A methionine, flexible and nonpolar, lay among leucines and charged side chains in the largely helical site targeted on the bacterial periplasmic protein TonB.

The target sequence was: MRDLQERQSLMLAQVKNLLASMPPPEPRQTNPTPEQVEREEKRRQLIKLLAEIERRINQENAKPKKRYISPATREAVYAVYYDKLRRAIENRGTENFPSQGGQKLYGELTMIVNINHDGQVLSTEIVQSSGNPALDRRARAIARNAGPYGKFSKAMRQQADQIAVVSRFKFTRDDTLETKLSNK

The starting design, a 68-residue minibinder, was: SIEELLDAAEAFIAIIQERRSARALRRAYRELERATEDSDDEQAIIYLRLARQLLEMYENGFIGEGAQ

In silico complex, binder last:
């Protein structure tokens, strides 16, 4: 089965063939008929539309590919990278367990960690707060400071330039950080 | 959906390539228009504009069977 990009390219090639089948414009005709004027107008309009469509396709292909890592992600190569990331975050958060004013902070939150193909953290975003802004801030710092997470494997790099990992962070009463992939 | 849009666009182009009637092409244009009816997607809009242009050219004999 062809992918959507291949189908679009094939369709555009067919339209270009239709355009090429038209007689070429006559550069020196001084008294064109109304039909000839309309034909050249329509040719020009079609060329502009094709150029616009091609620009949009090229613009889309130039964007970094981004994949969301979720429980629905079934590819083994993402699972290996996620396990490495999970261990790094959990170790960092356990060794640097959040506190404020001498009191340890406990709770749950859900966060997106955006990671570049070189393993650097591009950004973090809280999607479900713990209800405690101090804990939320410390969780974001833990995720950033546990990086860099290592380069994407060759297999991952073929599918994505960046990943967005949606994870639930749980700061447990055992003074450990636990993380899981989340649908939120 | 983009897949429905492409299905309709491919059927539309096939009518031109098979040199079928302008009436058949106009019917296919209406199906493509229906496929884009609920879309605010800029890409769907530009494909509809492309199809309209091709329909007008086909009806005037500038492409397809009537091309000189």
């Amino acid at each position: 089965m062809r992918d959507l990009q291949e189908r679009q390219s094939l369709m555009l090639a067919q339209v270009k063939n239709l355009l090429a089948s038209m007689p070429p414009p006559e550069p020196r005709q001084t008294n064109p008929t109304p039909e000839q004027v309309e034909r050249e107008e329509k040719r020009r309009q079609l060329i502009k539309l094709l150029a616009e469509i091609e620009r949009r396709i090229n613009q889309e292909n130039a964007k970094p590919k981004k994949r969301y890592i979720s429980p629905a992600t079934r590819e083994a190569v993402y699972a290996v990278y996620y396990d490495k990331l999970r261990r790094a975050i959990e170790n960092r958060g356990t060794e640097n367990f959040p506190s404020q004013g001498g009191q340890k902070l406990y709770g749950e939150l859900t966060m997106i960690v955006n990671i570049n193909h070189d393993g650097q953290v591009l950004s973090t975003e809280i999607v479900q707060s713990s209800g405690n802004p101090a804990l939320d801030r410390r969780a974001r710092a833990i995720a950033r400071n546990a990086g860099p997470y290592g380069k994407f494997s060759k297999a991952m790099r073929q599918q994505a330039d960046q990943i967005a990992v949606v994870s639930r962070f749980k700061f447990t009463r055992d003074d450990t950080l636990e993380t899981k992939l989340s649908n939120k | 959906s983009i897949e429905e849009l492409l299905d309709a666009a491919e059927a539309f182009i096939a009518i031109i390539q098979e040199r079928r009637s302008a009436r058949a092409l106009r019917r296919a244009y209406r199906e493509l228009e229906r496929a884009t009816e609920d879309s605010d997607d800029e890409q769907a809009i530009i494909y509809l504009r492309l199809a309209r242009q091709l329909l007008e050219m086909y009806e005037n004999g500038f492409i397809g069977e009537g091309a000189q």

All structures and binding effects described here were predicted by computation, and none was measured.

The binder's first helix lay along target Leu4 to Leu18, meeting that methionine, Met11, on the way. Its third helix covered a nonpolar patch including target Val15, Leu46, Leu49 and Ile53, and the following loop reached target Met22 and Glu35. This design served as the initial running best.

Trial 1 introduced I16V/R49M/L50Q/E56W, and computed binding went down sharply. Binder Leu50 had rested against target Val15 and Ile53, while binder Glu56 had paired with target Lys42. The variant could not be placed reliably, but a polar amide in a nonpolar patch and a lost salt bridge were plausible costs.

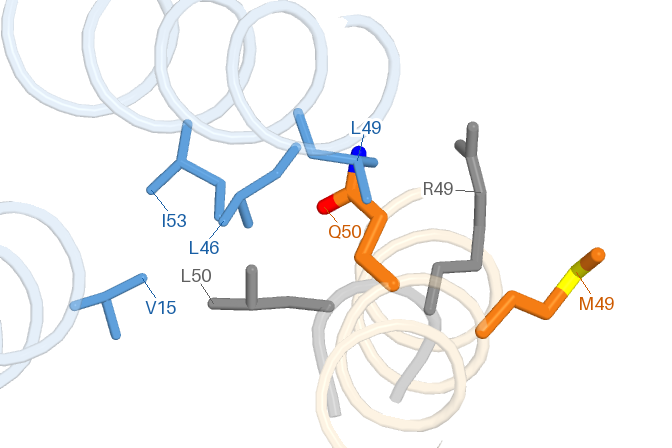
L50Q and R49M are overlaid on the earlier pose near target Val15, Leu49 and Ile53, with old side chains gray, new ones orange and target residues blue. Throughout, dashed lines are the polar contacts of just the one model drawn; the discussion ignores those that don't recur across predictions.

With Y47I/M57Y, trial 2 ranked far lower. Binder Tyr47 had hydrogen-bonded to target Gln8, and binder Met57 had nestled among target Met22, Lys42 and Leu46. No dependable arrangement emerged, though isoleucine lacked the hydroxyl for that bond and a rigid ring may have fitted poorly in methionine's place.

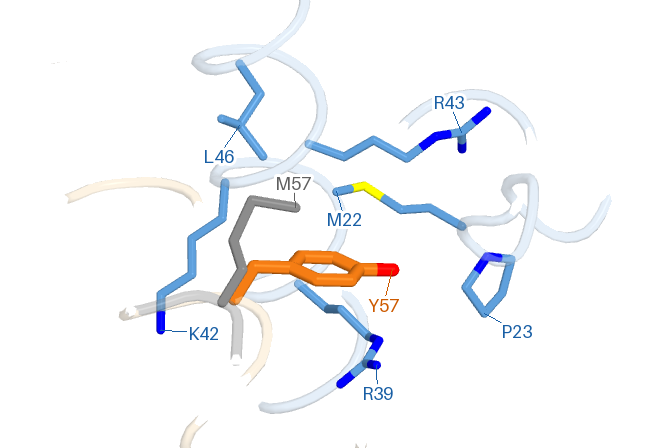
M57Y is shown among target Met22, Lys42 and Leu46.

In trial 3, Y47I/L50I made the modelled interaction weaker. Binder Ile47 touched target Met11 and Ile53 but lost the bond to Gln8, while binder position 50 shifted from target Val15 and Ile53 to Leu46 and Leu49. Binder Gln53 and Leu54 also lost contact with target Leu46, suggesting that the altered shapes disturbed neighbouring packing.

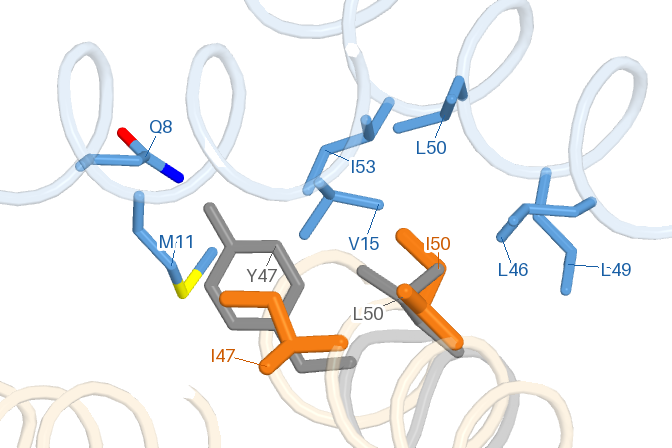
Y47I and L50I appear with target Gln8, Met11, Leu49 and Ile53.

Trial 4, R49Y/L50I, ranked far lower. The original side chains had covered target Leu49, Val15 and Ile53. Without a trustworthy model of the new complex, the contacts could not explain the loss.

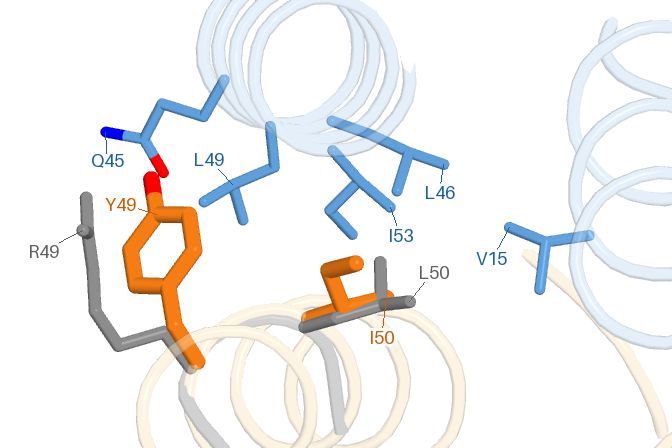
R49Y and L50I are superimposed on the earlier pose beside target Val15, Leu49 and Ile53.

The replacements I16M/Q43R in trial 5 sent computed binding steeply down. Binder Ile16 had contacted target Leu18, whereas binder Gln43 had only grazed target Gln8. The variant's placement was uncertain, leaving the cause unresolved.

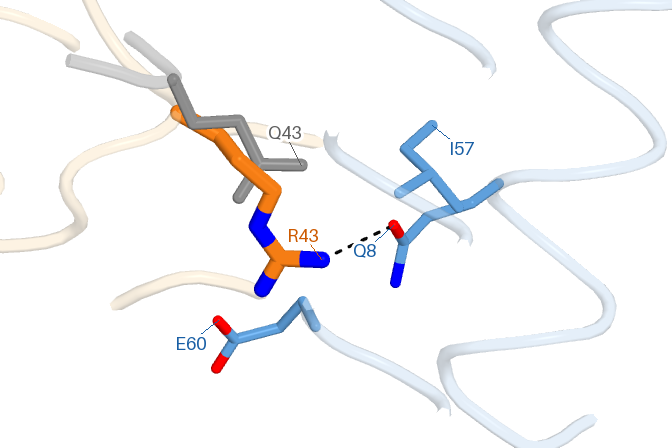
Q43R is drawn near target Gln8, Ile57 and Glu60.

Trial 6 tested L54N/E56D, and the modelled interaction got much weaker. Binder Leu54 had sat against target Val15 and Leu46, which offered asparagine no polar side-chain partner. The shorter aspartate may also have struggled to reach target Lys42, although no reliable structure was available to check either idea.

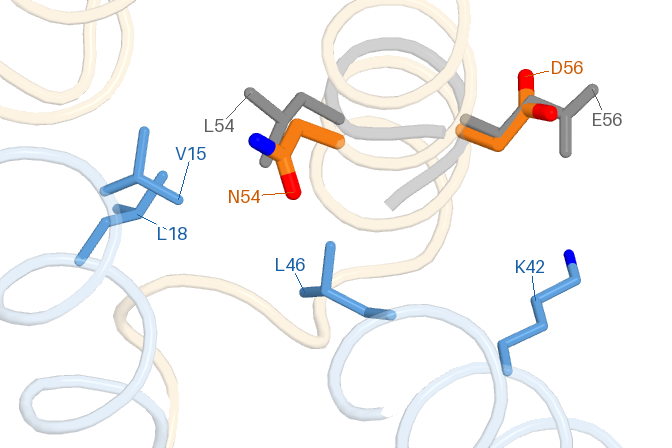
L54N and E56D appear beside target Val15, Leu18, Lys42 and Leu46.

After E3L/I16T in trial 7, the design ranked lower. Binder position 3 remained at the fringe of target Arg7, but binder Thr16 largely gave up isoleucine's contact with target Leu18. The smaller, more polar side chain probably covered that leucine less well.

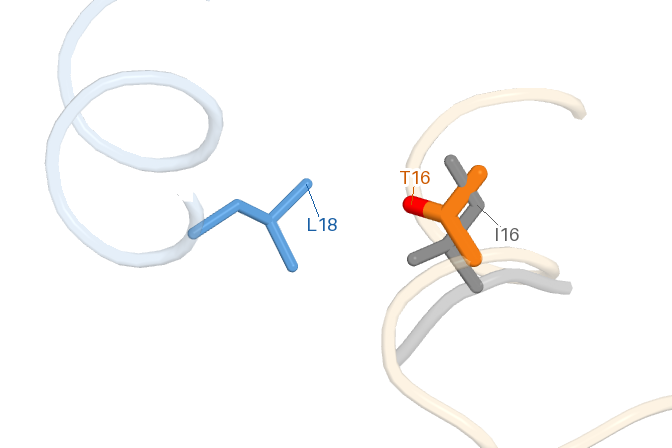
I16T is shown at target Leu18, with the old binder overlaid on the new pose.

Trial 8 combined E42Y/F62N, and computed binding went far down. Binder Glu42 had formed a salt bridge with target Arg56, and binder Phe62 had lain across target Glu35, Glu38, Arg39 and Lys42. Such charged residues have carbon stems that can support a ring, so losing either the ring or the bridge could have mattered. The new geometry remained uncertain.

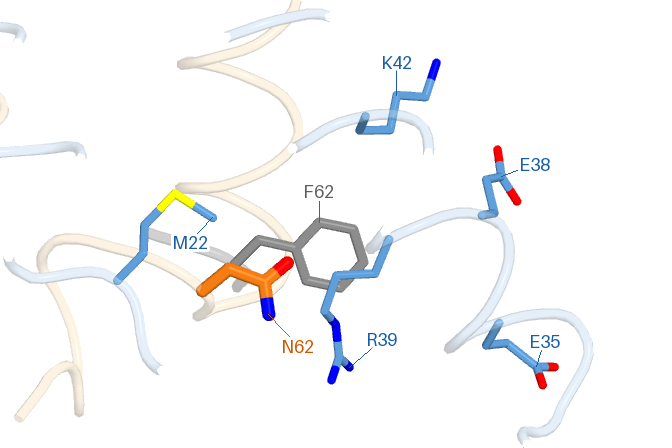
F62N is drawn among target Glu35, Glu38, Arg39 and Lys42.

Trial 9 introduced I2R/I46L/N60K/F62W, and computed binding went up. Binder Arg2 kept the contact with target Leu4 and added a salt bridge to target Glu60, while binder Lys60 turned a hydrogen bond with target Glu38 into a salt bridge. Binder Trp62 preserved the ring packing and hydrogen-bonded to target Glu35, and binder Leu46 kept isoleucine's partners.

Better pairing with the acidic ends of the site probably helped, although no replacement was isolated. All four were carried into the new running best.

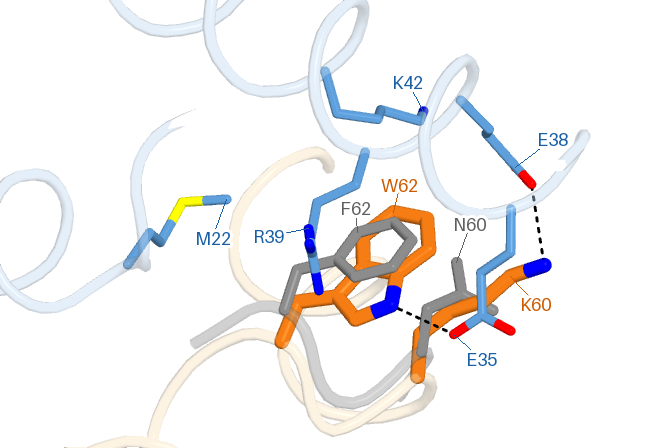
F62W and N60K appear with target Glu35, Glu38, Arg39 and Lys42.

With I16L/Q43S/R49K/L54F in trial 10, the modelled interaction got weaker. Binder Gln43 had by then been hydrogen-bonding to target Gln8 and Glu60 and leaning on Arg56, whereas serine merely brushed Arg56. Binder Phe54 added contact with target Leu18, but this may not have offset the shortened side chain at 43.

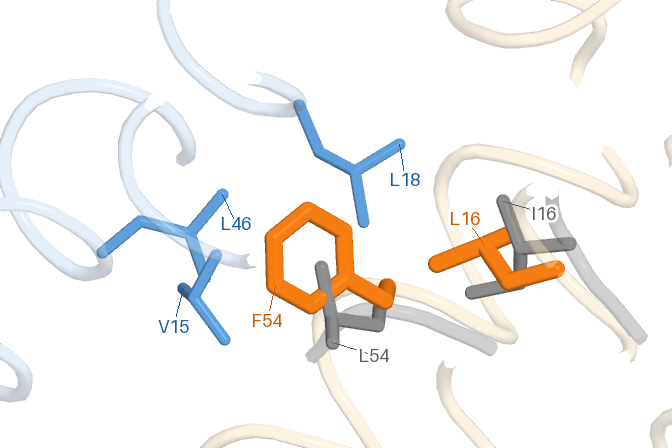
L54F and I16L are shown beside target Val15, Leu18 and Leu46.

Trial 11, Q43I/Y47W, ranked higher and became the running best. Binder Ile43 lay against target Arg56, Ile57 and Glu60, and the larger ring of binder Trp47 reached target Leu12 as well as Met11 and Ile53. Both positions gave up hydrogen bonds, but binder Arg2 picked up target Gln8. Broader nonpolar contact apparently repaid the exchange, perhaps because that glutamine still had a partner.

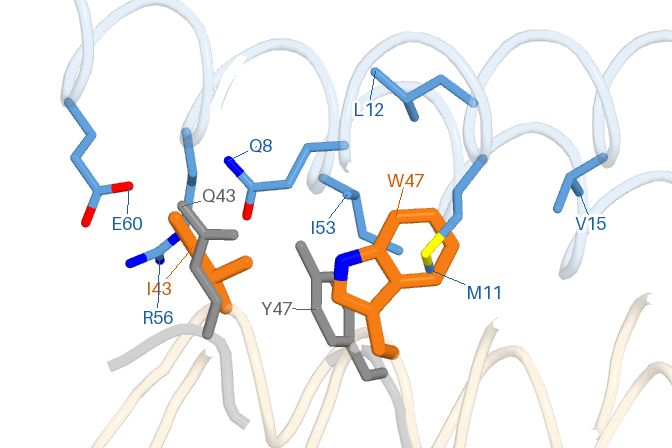
Y47W and Q43I are drawn with target Met11, Leu12, Ile53, Arg56 and Glu60.

In trial 12, Q17P/T36V/I43Q/K60N drove computed binding sharply down. The replacements removed binder Ile43 and the charge that paired with target Glu38, while binder position 36 had lacked any consistent target contact. Proline, unable to donate a backbone hydrogen bond, may also have disrupted the first helix, but no convincing complex emerged to show this.

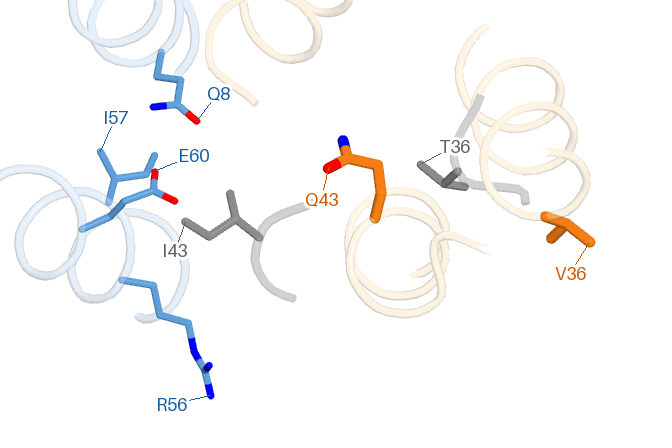
I43Q and T36V are overlaid on the earlier pose, with target Gln8, Arg56, Ile57 and Glu60.

Trial 13 tested R2N/I43K and ranked far lower. Binder Arg2 had linked target Leu4, Gln8 and Glu60, a span probably beyond the short, neutral asparagine. Lysine at binder position 43 might also have been repelled by target Arg56, though the variant could not be positioned with confidence.

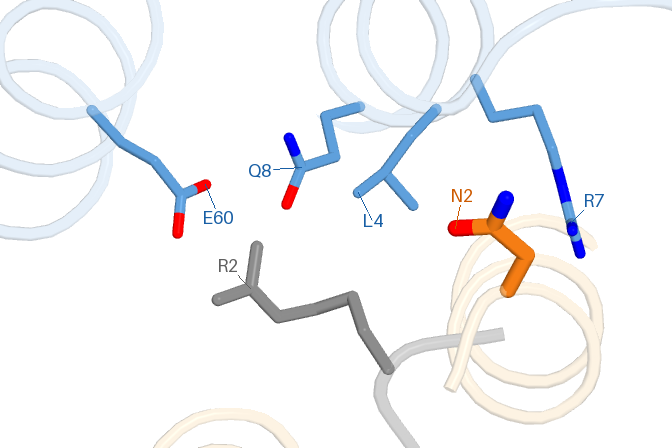
R2N is superimposed on the earlier pose near target Leu4, Gln8 and Glu60.

Under R2M/L46F/Q53D/K60Y in trial 14, the modelled interaction got much weaker. Binder Met2 retained only target Leu4, and binder Tyr60 scarcely reached target Glu38. Binder Phe46 spread onto target Leu49 and Arg56, and binder Asp53 paired with target Lys42. Those additions seemingly could not make up for the lost salt bridges to target Glu60 and Glu38.

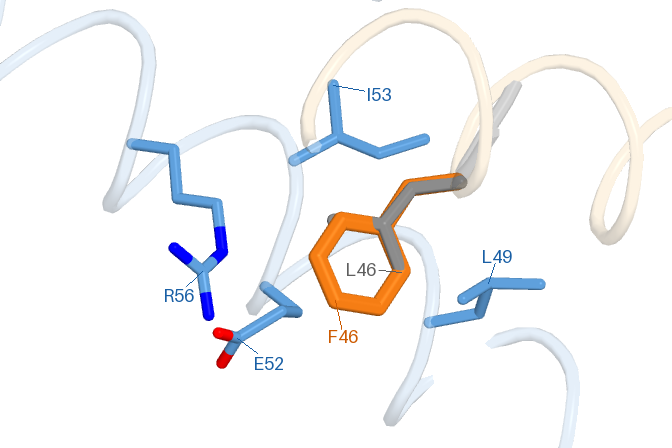
L46F appears among target Leu49, Glu52, Ile53 and Arg56.

Trial 15, I43V/K60R, left computed binding about the same, and the running best stood. Binder Arg60 maintained the salt bridge with target Glu38, suggesting that either positive side chain could serve. Binder Val43 kept only target Arg56, and binder Asp41 came near the like-charged target Glu60, with no evident net cost.

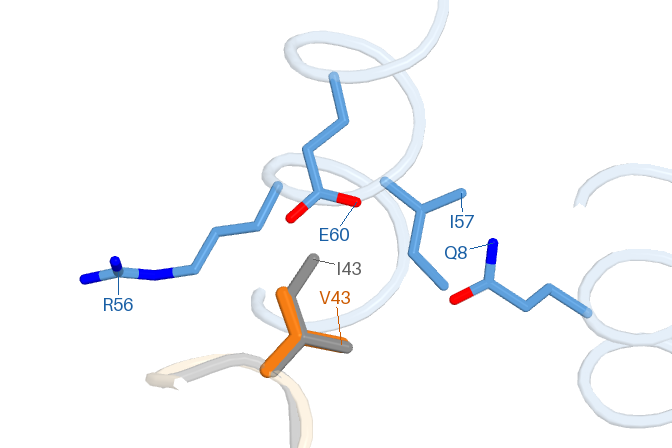
I43V is shown near target Arg56, Ile57 and Glu60.

Trial 16 combined L50I/Q53L, and the modelled interaction got stronger, so both were kept. Binder Leu53 exchanged a hydrogen bond to target Lys42 for packing against Lys42, Gln45 and Leu46. Binder Ile50 held target Leu49 and Ile53 but released Val15 and Leu46. Since L50I had also appeared in lower-ranking variants, its value may have depended on its neighbours, with binder Leu53 now covering target Leu46.

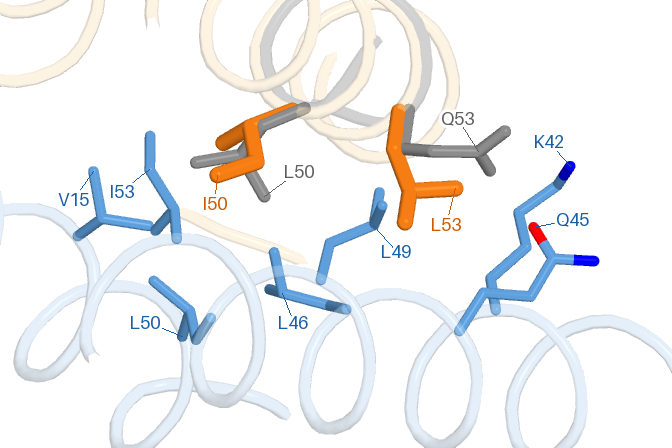
L50I and Q53L are drawn with target Lys42, Gln45, Leu46, Leu49 and Ile53.

The design from trial 16 was the best overall. Carrying I2R/Q43I/I46L/Y47W/L50I/Q53L/N60K/F62W, it ranked far higher than the start and had a confidently predicted interface.

Its sequence was: SREELLDAAEAFIAIIQERRSARALRRAYRELERATEDSDDEIAILWLRIARLLLEMYEKGWIGEGAQ

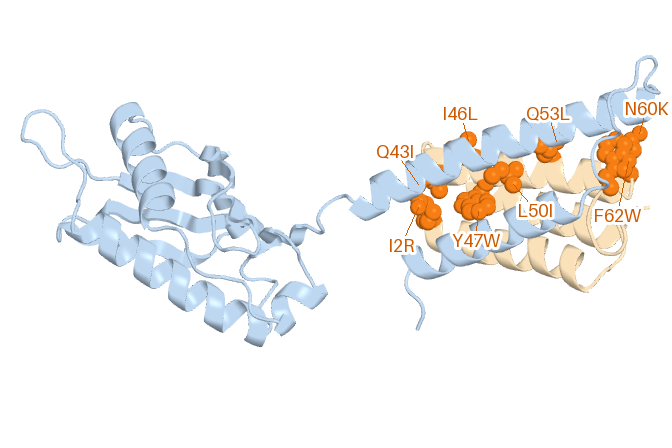
The whole final complex is shown with the target pale blue, the binder pale orange and side chains that differ from the start as orange spheres.

Against this target, the predictions favored a nonpolar face on the binder's third helix: tryptophan at 47 over target Met11, Leu12 and Ile53, aliphatic side chains at binder positions 43, 46, 50, 53 and 54, and methionine at 57. Binder Leu6, Ile13 and Ile16 extended that surface along the first helix, and an aromatic ring at 62 covered the stems of the target's charged residues.

Around this core, they favored complementary charges, with binder Arg2 facing target Glu60 and a binder lysine or arginine at 60 facing target Glu38. Binder acids were retained at 7 and 10 for target Arg7, at 42 for target Arg56 and at 56 for target Lys42. Although replacements were always tested in groups, the predictions argued against polar side chains at binder positions 16, 50 and 54, positive charge at 43, proline within the first helix, and giving up the outer salt bridges for extra bulk.